The target, an EthD domain-containing protein from leotiomyceta, poses a chemical problem: its site spans helix, strand and loop, mixing hydrophobic side chains with polar and charged ones. The binder, a nanobody, must cover the former without leaving the latter buried and unpaired.

Target sequence: MPSYVTVVYPQGAKFNKDYYKSTHMPLVEAKWKQYGLKSWKVLYLPDDAPYTVEAILEFDNIGEFQTAASSPEAKEVLGDIENFSDKQPVIIAGDVAYSG

Starting nanobody: QVQLQESGGGLVQAGGSLRLSCAASGRTFSIIVTGWFRQAPGKEREFVAAVNVGDGRTYNADSVKGRFTISRDNAKNTVSLQMNSLKPEDTAVYYCAAGLFVTVRGDLYQYWGQGTQVTVSS

Modelled complex:
């Protein structure tokens, strides 16, 4: 059963979309593929939403994400945030319970 | 390369209050969640409270709901735990921790302080 990780950045953040696309997301993939990162997508949210950018990451299961999150590689992924955002994200994750 | 330092622990009588602080230094942008754990002698470490830095949302363990309040001051890179209506069972070493998401599993937090002793006398 796959797991999904939602990463959201608060509305109002100074957010560099070009850096996120060209540098940050490739870094995330390069560092976390070994931990079961299968795919990802990025959404630009409406101006009236409480968050401005959302990334959705697919992992094989929640344990693999938890391993990725506590890995040495996670420090590099998280350390890159200041290069594209002046606000930290909120991160939530869960296993798929059912699908349609 | 994040350092966390707790302060504010001490001895207090039951029913009293204490305010703990956790100061962060180093690469503080890598801090997504800051939380508090505690460990009493002979017991396993347990989750107390956490805050998401990005949106300020908080979570408290059931055992401290209504009595403890976690808050953050991003300008000072500090997170505080206001502890009211303290009970002898709140006696423990309190640890500040930083990680990626809110969880009661302490082993998933990447950075830890050295701890501060809180002792509640009856």

All structures and binding outcomes here are computed predictions, not laboratory measurements. Numbering runs sequentially along each chain, not by an antibody scheme. Each variant is built on and compared with the parent sequence, the best so far. Replaced residues belong to the binder, and the residues they contact belong to the target.

## Variant 1

Q: F29 lies against target E82 and D86, I31 grazes Q88, and L100 touches A69 and L78. Predict the effect of F29I+I31F+L100V on complex formation.

A: Complex formation is predicted to be strongly disfavoured. No reliable pose emerges, and blame cannot be divided among the replacements.

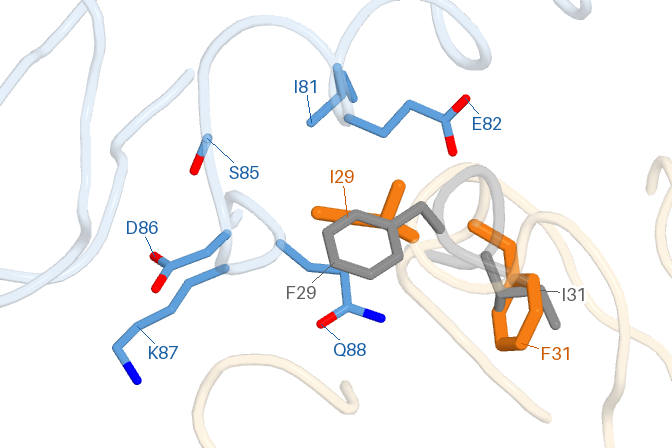
F29I+I31F near target E82, D86 and Q88, with old side chains gray, new ones orange and target residues blue. These views use one predicted model apiece and draw its polar contacts as dashes; the text goes by what most predictions agree on, which may be fewer bonds.

## Variant 2

Q: Besides F29, take CDR2, where G54 skims target P10 and Q88 to V90, and D55 hydrogen-bonds to Y51. What is the verdict on F29D+G54R+D55S?

A: Unfavourable: much weaker predicted binding, with no dependable pose. A carboxylate at 29 may be repelled by target E82 and D86.

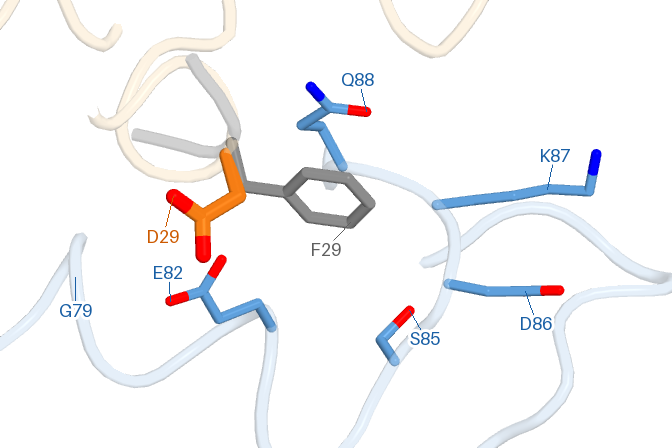
F29D, laid onto the parent's pose, near target E82 and D86.

## Variant 3

Q: L100, in CDR3, meets target helix residues A69 and L78. Does L100Y raise, lower or preserve binding?

A: It raises predicted binding and joins the parent sequence. Y100 keeps both partners, perhaps covering them more fully with its ring. Binder I31 gains a backbone hydrogen bond to target Q88, which binder I32 leaves.

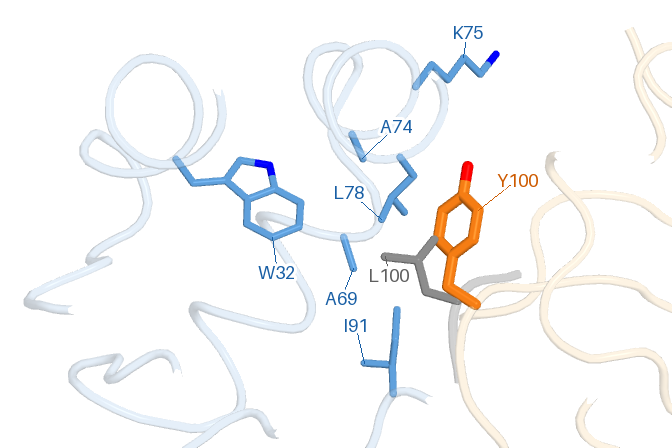
L100Y near target A69 and L78.

## Variant 4

Q: I31 bonds to target Q88, Y100 covers A69 and L78, and L108 touches Q66. Is I31L+Y100K+L108W favourable?

A: No, predicted binding falls sharply. W108 adds target I62, but L31 loses the bond and K100 loses A69. Binder F29, I32 and V53 also shed contacts, suggesting a loosened hold along target K87 to P89.

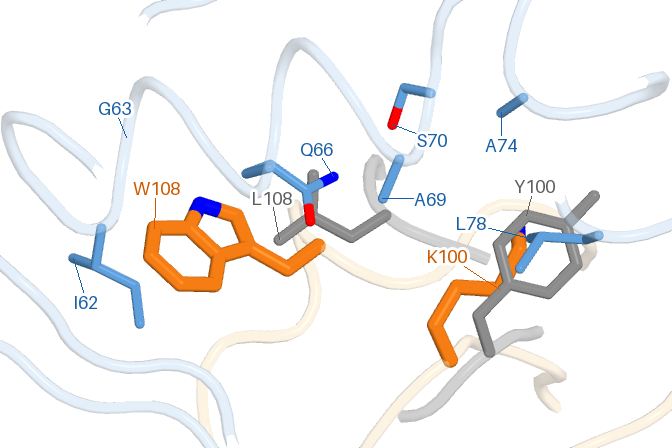
Y100K+L108W near target I62, Q66, A69 and L78.

## Variant 5

Q: T34 has no lasting partner, N52 touches target V90, and Y100 covers A69 and L78. Predict the effect of T34M+N52A+Y100R.

A: Complex formation is predicted to be favoured, and all three carry forward. M34 and A52 make no lasting contact. R100 lies along target A74 and L78 and hydrogen-bonds to the backbone of A69 and S71, plausibly offsetting bonds lost to Q88 and Q66.

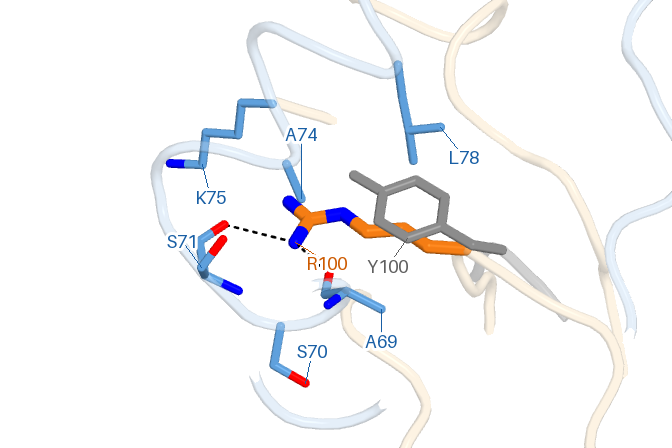
Y100R near target A69, S71, A74 and L78.

## Variant 6

Q: R100 now holds those two backbone groups. What is the verdict on reverting it alone, R100Y?

A: Unfavourable: far weaker predicted binding. Y100 still touches target A74 and L78 but makes neither bond. This isolates arginine's value, probably a long stem for hydrophobic contact ending in several hydrogen-bond donors.

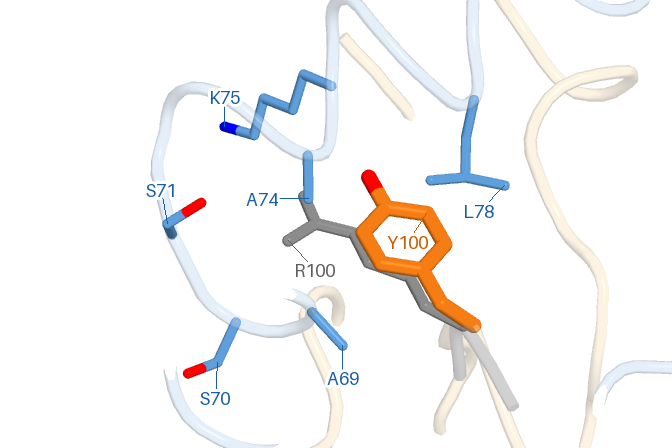
R100Y near target A69, S71, A74 and L78.

## Variant 7

Q: I32, in CDR1, rests on target P89 and I91. Does I32Q raise, lower or preserve binding?

A: It greatly lowers predicted binding, leaving no trustworthy pose. A polar amide probably suits this hydrophobic strand surface poorly.

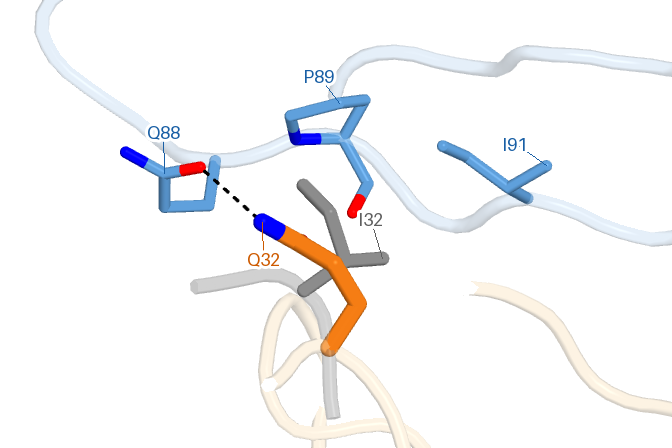
I32Q near target P89 and I91.

## Variant 8

Q: I31 grazes target Q88, I32 covers P89 and I91, and G54 skims the strand. Would I31L+I32V+G54A help?

A: No, the modelled loss is large. L31 still grazes Q88, V32 trades P89 for V90, and A54 presses on P10, P89 and V90. Binder D55 loses packing with target Y51, so the added methyl may displace CDR2.

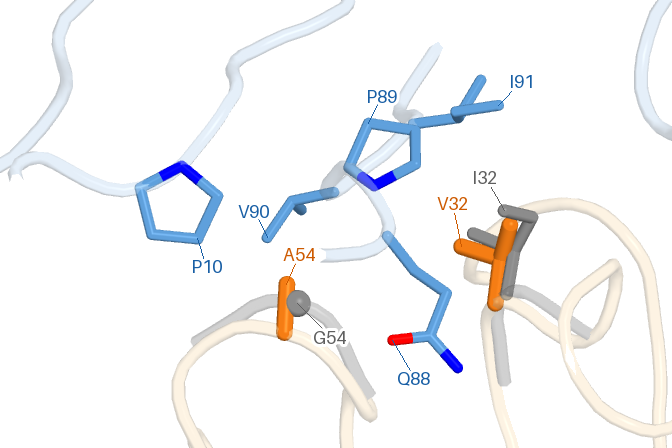
G54A+I32V near target P10, P89, V90 and I91.

## Variant 9

Q: F29 now spans target I81, E82 and D86 to Q88, S30 touches L78, and G54 skims the strand. Predict the effect of F29L+S30R+G54F.

A: Complex formation is predicted to be heavily disfavoured, with no credible pose. Crowding at 54 is one possible cause among several.

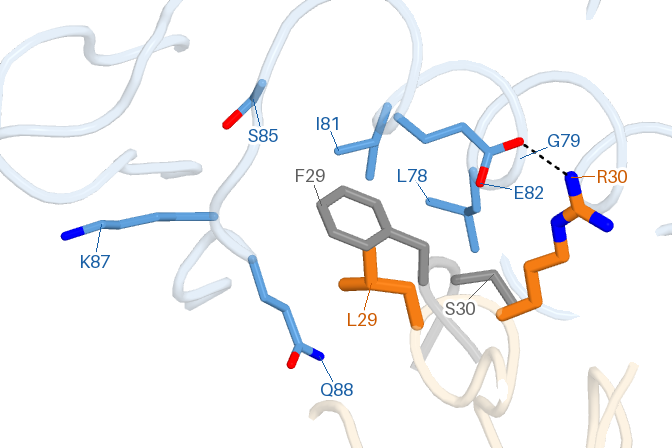
F29L+S30R near target L78, I81, E82 and Q88.

## Variant 10

Q: Y111, in CDR3, has no persistent target contact. What is the verdict on Y111A?

A: Unfavourable: weaker predicted binding. A111 has no partner either, yet binder R100 loses target S71 and A74. Despite gains at Q66 and Q88, an indirect shift of CDR3 may be costly.

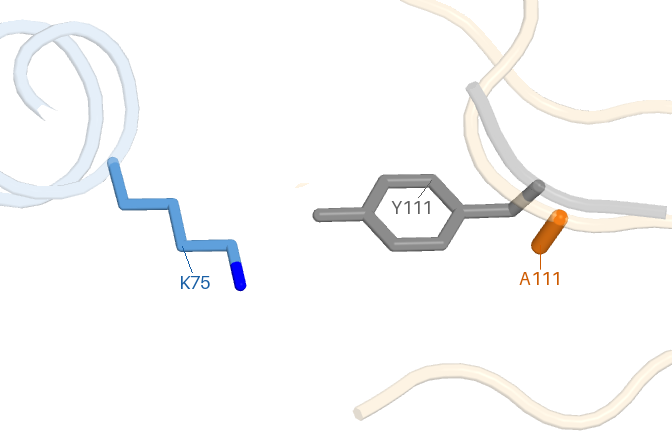
Y111A with target K75.

## Variant 11

Q: I32 covers target P89 and I91, R100 bonds to A69 and S71, and L108 touches Q66. Does I32V+R100K+L108S raise, lower or preserve binding?

A: It lowers predicted binding steeply, and the pose is uncertain. All three side chains shrink, and lysine probably cannot reproduce arginine's spread of donors.

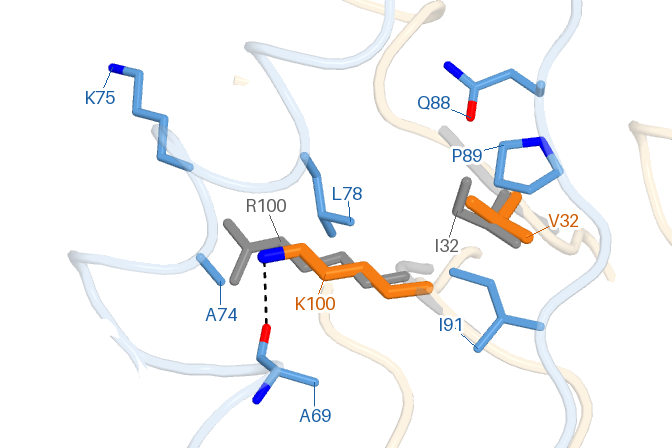
R100K+I32V near target A69, L78, P89 and I91.

## Variant 12

Q: A52 has no regular partner, R100 bonds to target A69 and S71, and V102 pairs backbones with I91 while touching I92. Is A52I+R100F+V102L favourable?

A: No, predicted binding is much weaker. I52 reaches V90, and F100 touches A74, K75 and L78 without hydrogen bonds. L102 loses its contacts, perhaps because leucine favours strand geometry less than valine does.

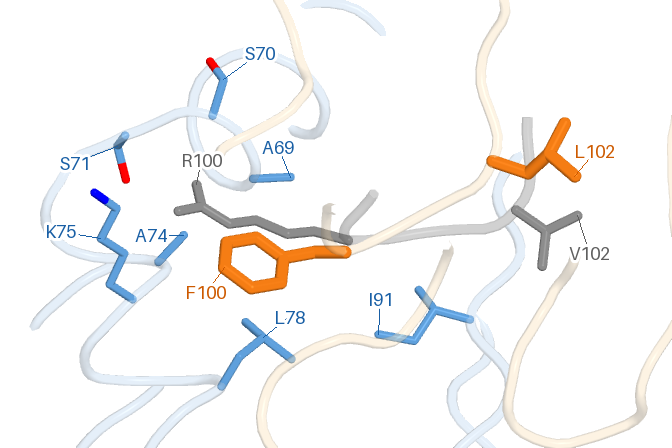
R100F+V102L near target A69, S71, L78 and I91.

## Variant 13

Q: F29 spreads across target I81, E82 and D86 to Q88. Predict the effect of F29P.

A: Complex formation is predicted to be strongly disfavoured. Binder P29 and I31 make backbone hydrogen bonds to target Q88, but these apparently cannot replace the aromatic ring's broad coverage.

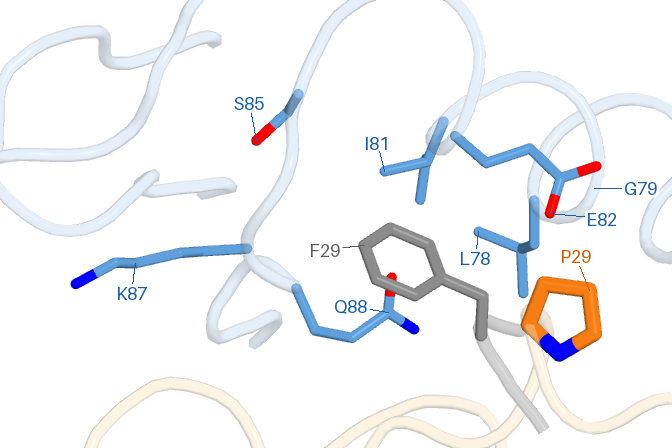
F29P near target I81, E82, K87 and Q88.

## Variant 14

Q: F29 covers that same patch, I32 rests on target P89 and I91, and G54 skims the strand. What is the verdict on F29Y+I32R+G54N?

A: Unfavourable: far weaker predicted binding and no settled pose. Charge at 32 is suspect, given variant 7, but is not isolated.

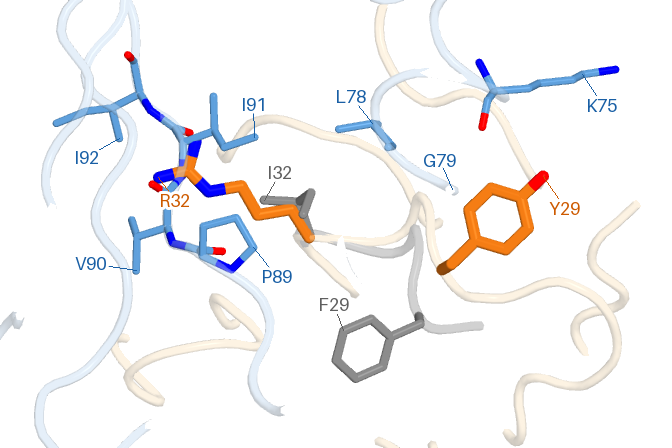
F29Y+I32R, laid onto the parent's pose, near target L78, P89 and I91.

## Variant 15

Q: F29 reaches target I81 and its neighbours, R100 bonds to A69 and S71, and Q110 bonds to S70. Does F29L+R100H+Q110N raise, lower or preserve binding?

A: It lowers predicted binding greatly. L29 misses I81, H100 and N110 bond only to A69, and binder D55 loses target Y51. The shorter side chains seem to lack reach.

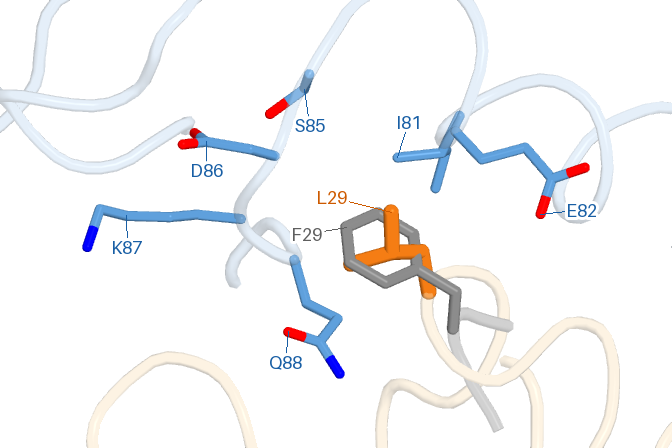
F29L near target I81, E82, D86 and Q88.

## Variant 16

Q: S30 touches target L78, while V104 and Y111 have no lasting partners. Would S30D+V104R+Y111E help?

A: Yes, predicted binding improves, and all three enter the parent sequence. D30 only brushes L78 and G79, while R104 and E111 have no stable partners. The contacts do not explain the gain.

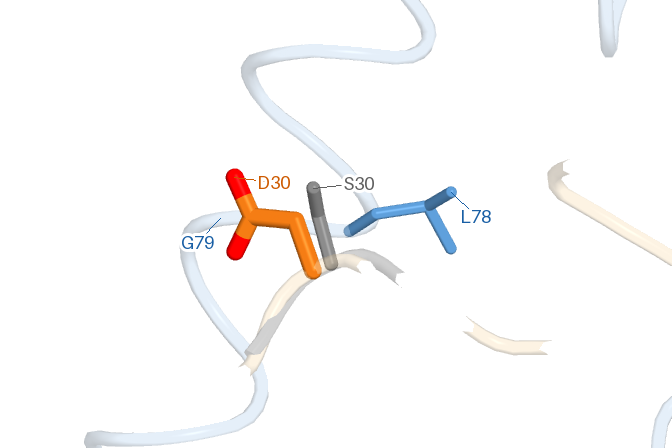
S30D near target L78 and G79.

## Variant 17

Q: G54 skims the strand, F101 touches target F65, A69 and I91, and L108 meets Q66. Predict the effect of G54P+F101I+L108Y.

A: Complex formation is predicted to be heavily disfavoured, with no reliable pose. Proline may strain CDR2, or isoleucine may underfill the hydrophobic patch.

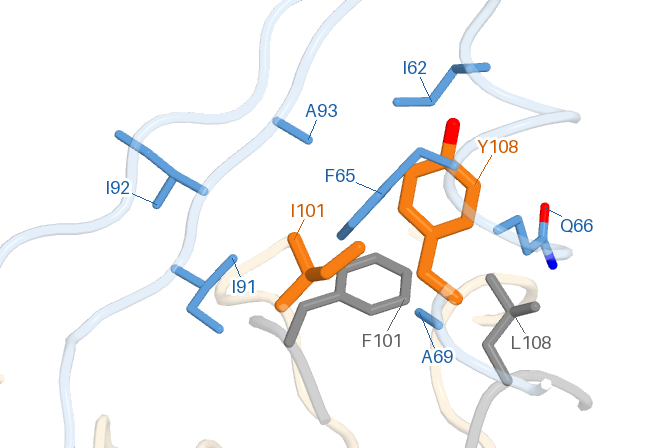
F101I+L108Y near target F65, Q66, A69 and I91.

## Variant 18

Q: F29 spans target I81, E82 and D86 to Q88, I32 covers P89 and I91, and R100 bonds to A69 and S71. What is the verdict on F29L+I32Q+R100H?

A: Unfavourable: much weaker predicted binding. L29 and Q32 hydrogen-bond to Q88, and Q32 retains P89 and I91. However, L29 otherwise keeps only E82, H100 keeps only L78, and binder R27 loses its salt bridge to target E82. These losses probably outweigh the new bonds.

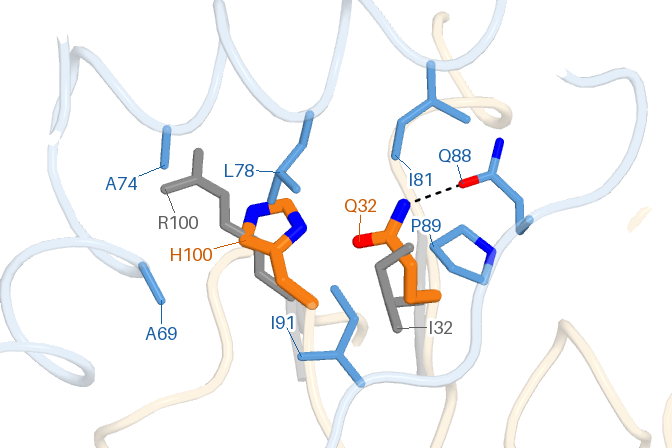
R100H+I32Q near target A69, L78, Q88 and I91.

## What this target wants

The best design is variant 16, predicted to bind far better than the start, with a confidently modelled interface.

Final sequence: QVQLQESGGGLVQAGGSLRLSCAASGRTFDIIVMGWFRQAPGKEREFVAAVAVGDGRTYNADSVKGRFTISRDNAKNTVSLQMNSLKPEDTAVYYCAAGRFVTRRGDLYQEWGQGTQVTVSS

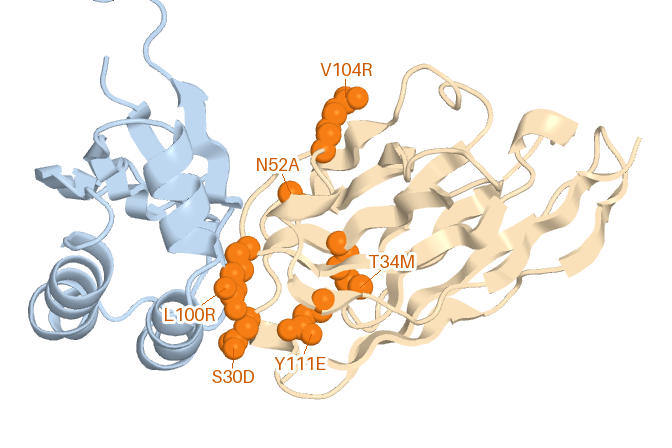
The final complex, with the target pale blue, the binder pale orange and side chains differing from the start as orange spheres.

The predictions favour arginine at binder position 100, bonding to the target's A69 and S71 backbone while lying along A74 and L78. They favour a broad ring at 29 across target I81 to Q88, and hydrophobic isoleucine at 32 over P89 and I91. Single replacements support these three choices.

Less directly supported are binder F101 against target F65, A69 and I91, V102 pairing with the strand at I91, and L108 against Q66. The best model also retains binder R27's salt bridge to target E82, V53's contact with Q88 and D55's bond to Y51.

The predictions argue against polar residues at 32, smaller ones at 29 and giving up arginine at 100. Glycine looks safest at 54, although it is only ever replaced alongside other residues. Extra hydrogen bonds to target Q88 do not appear to repay lost packing.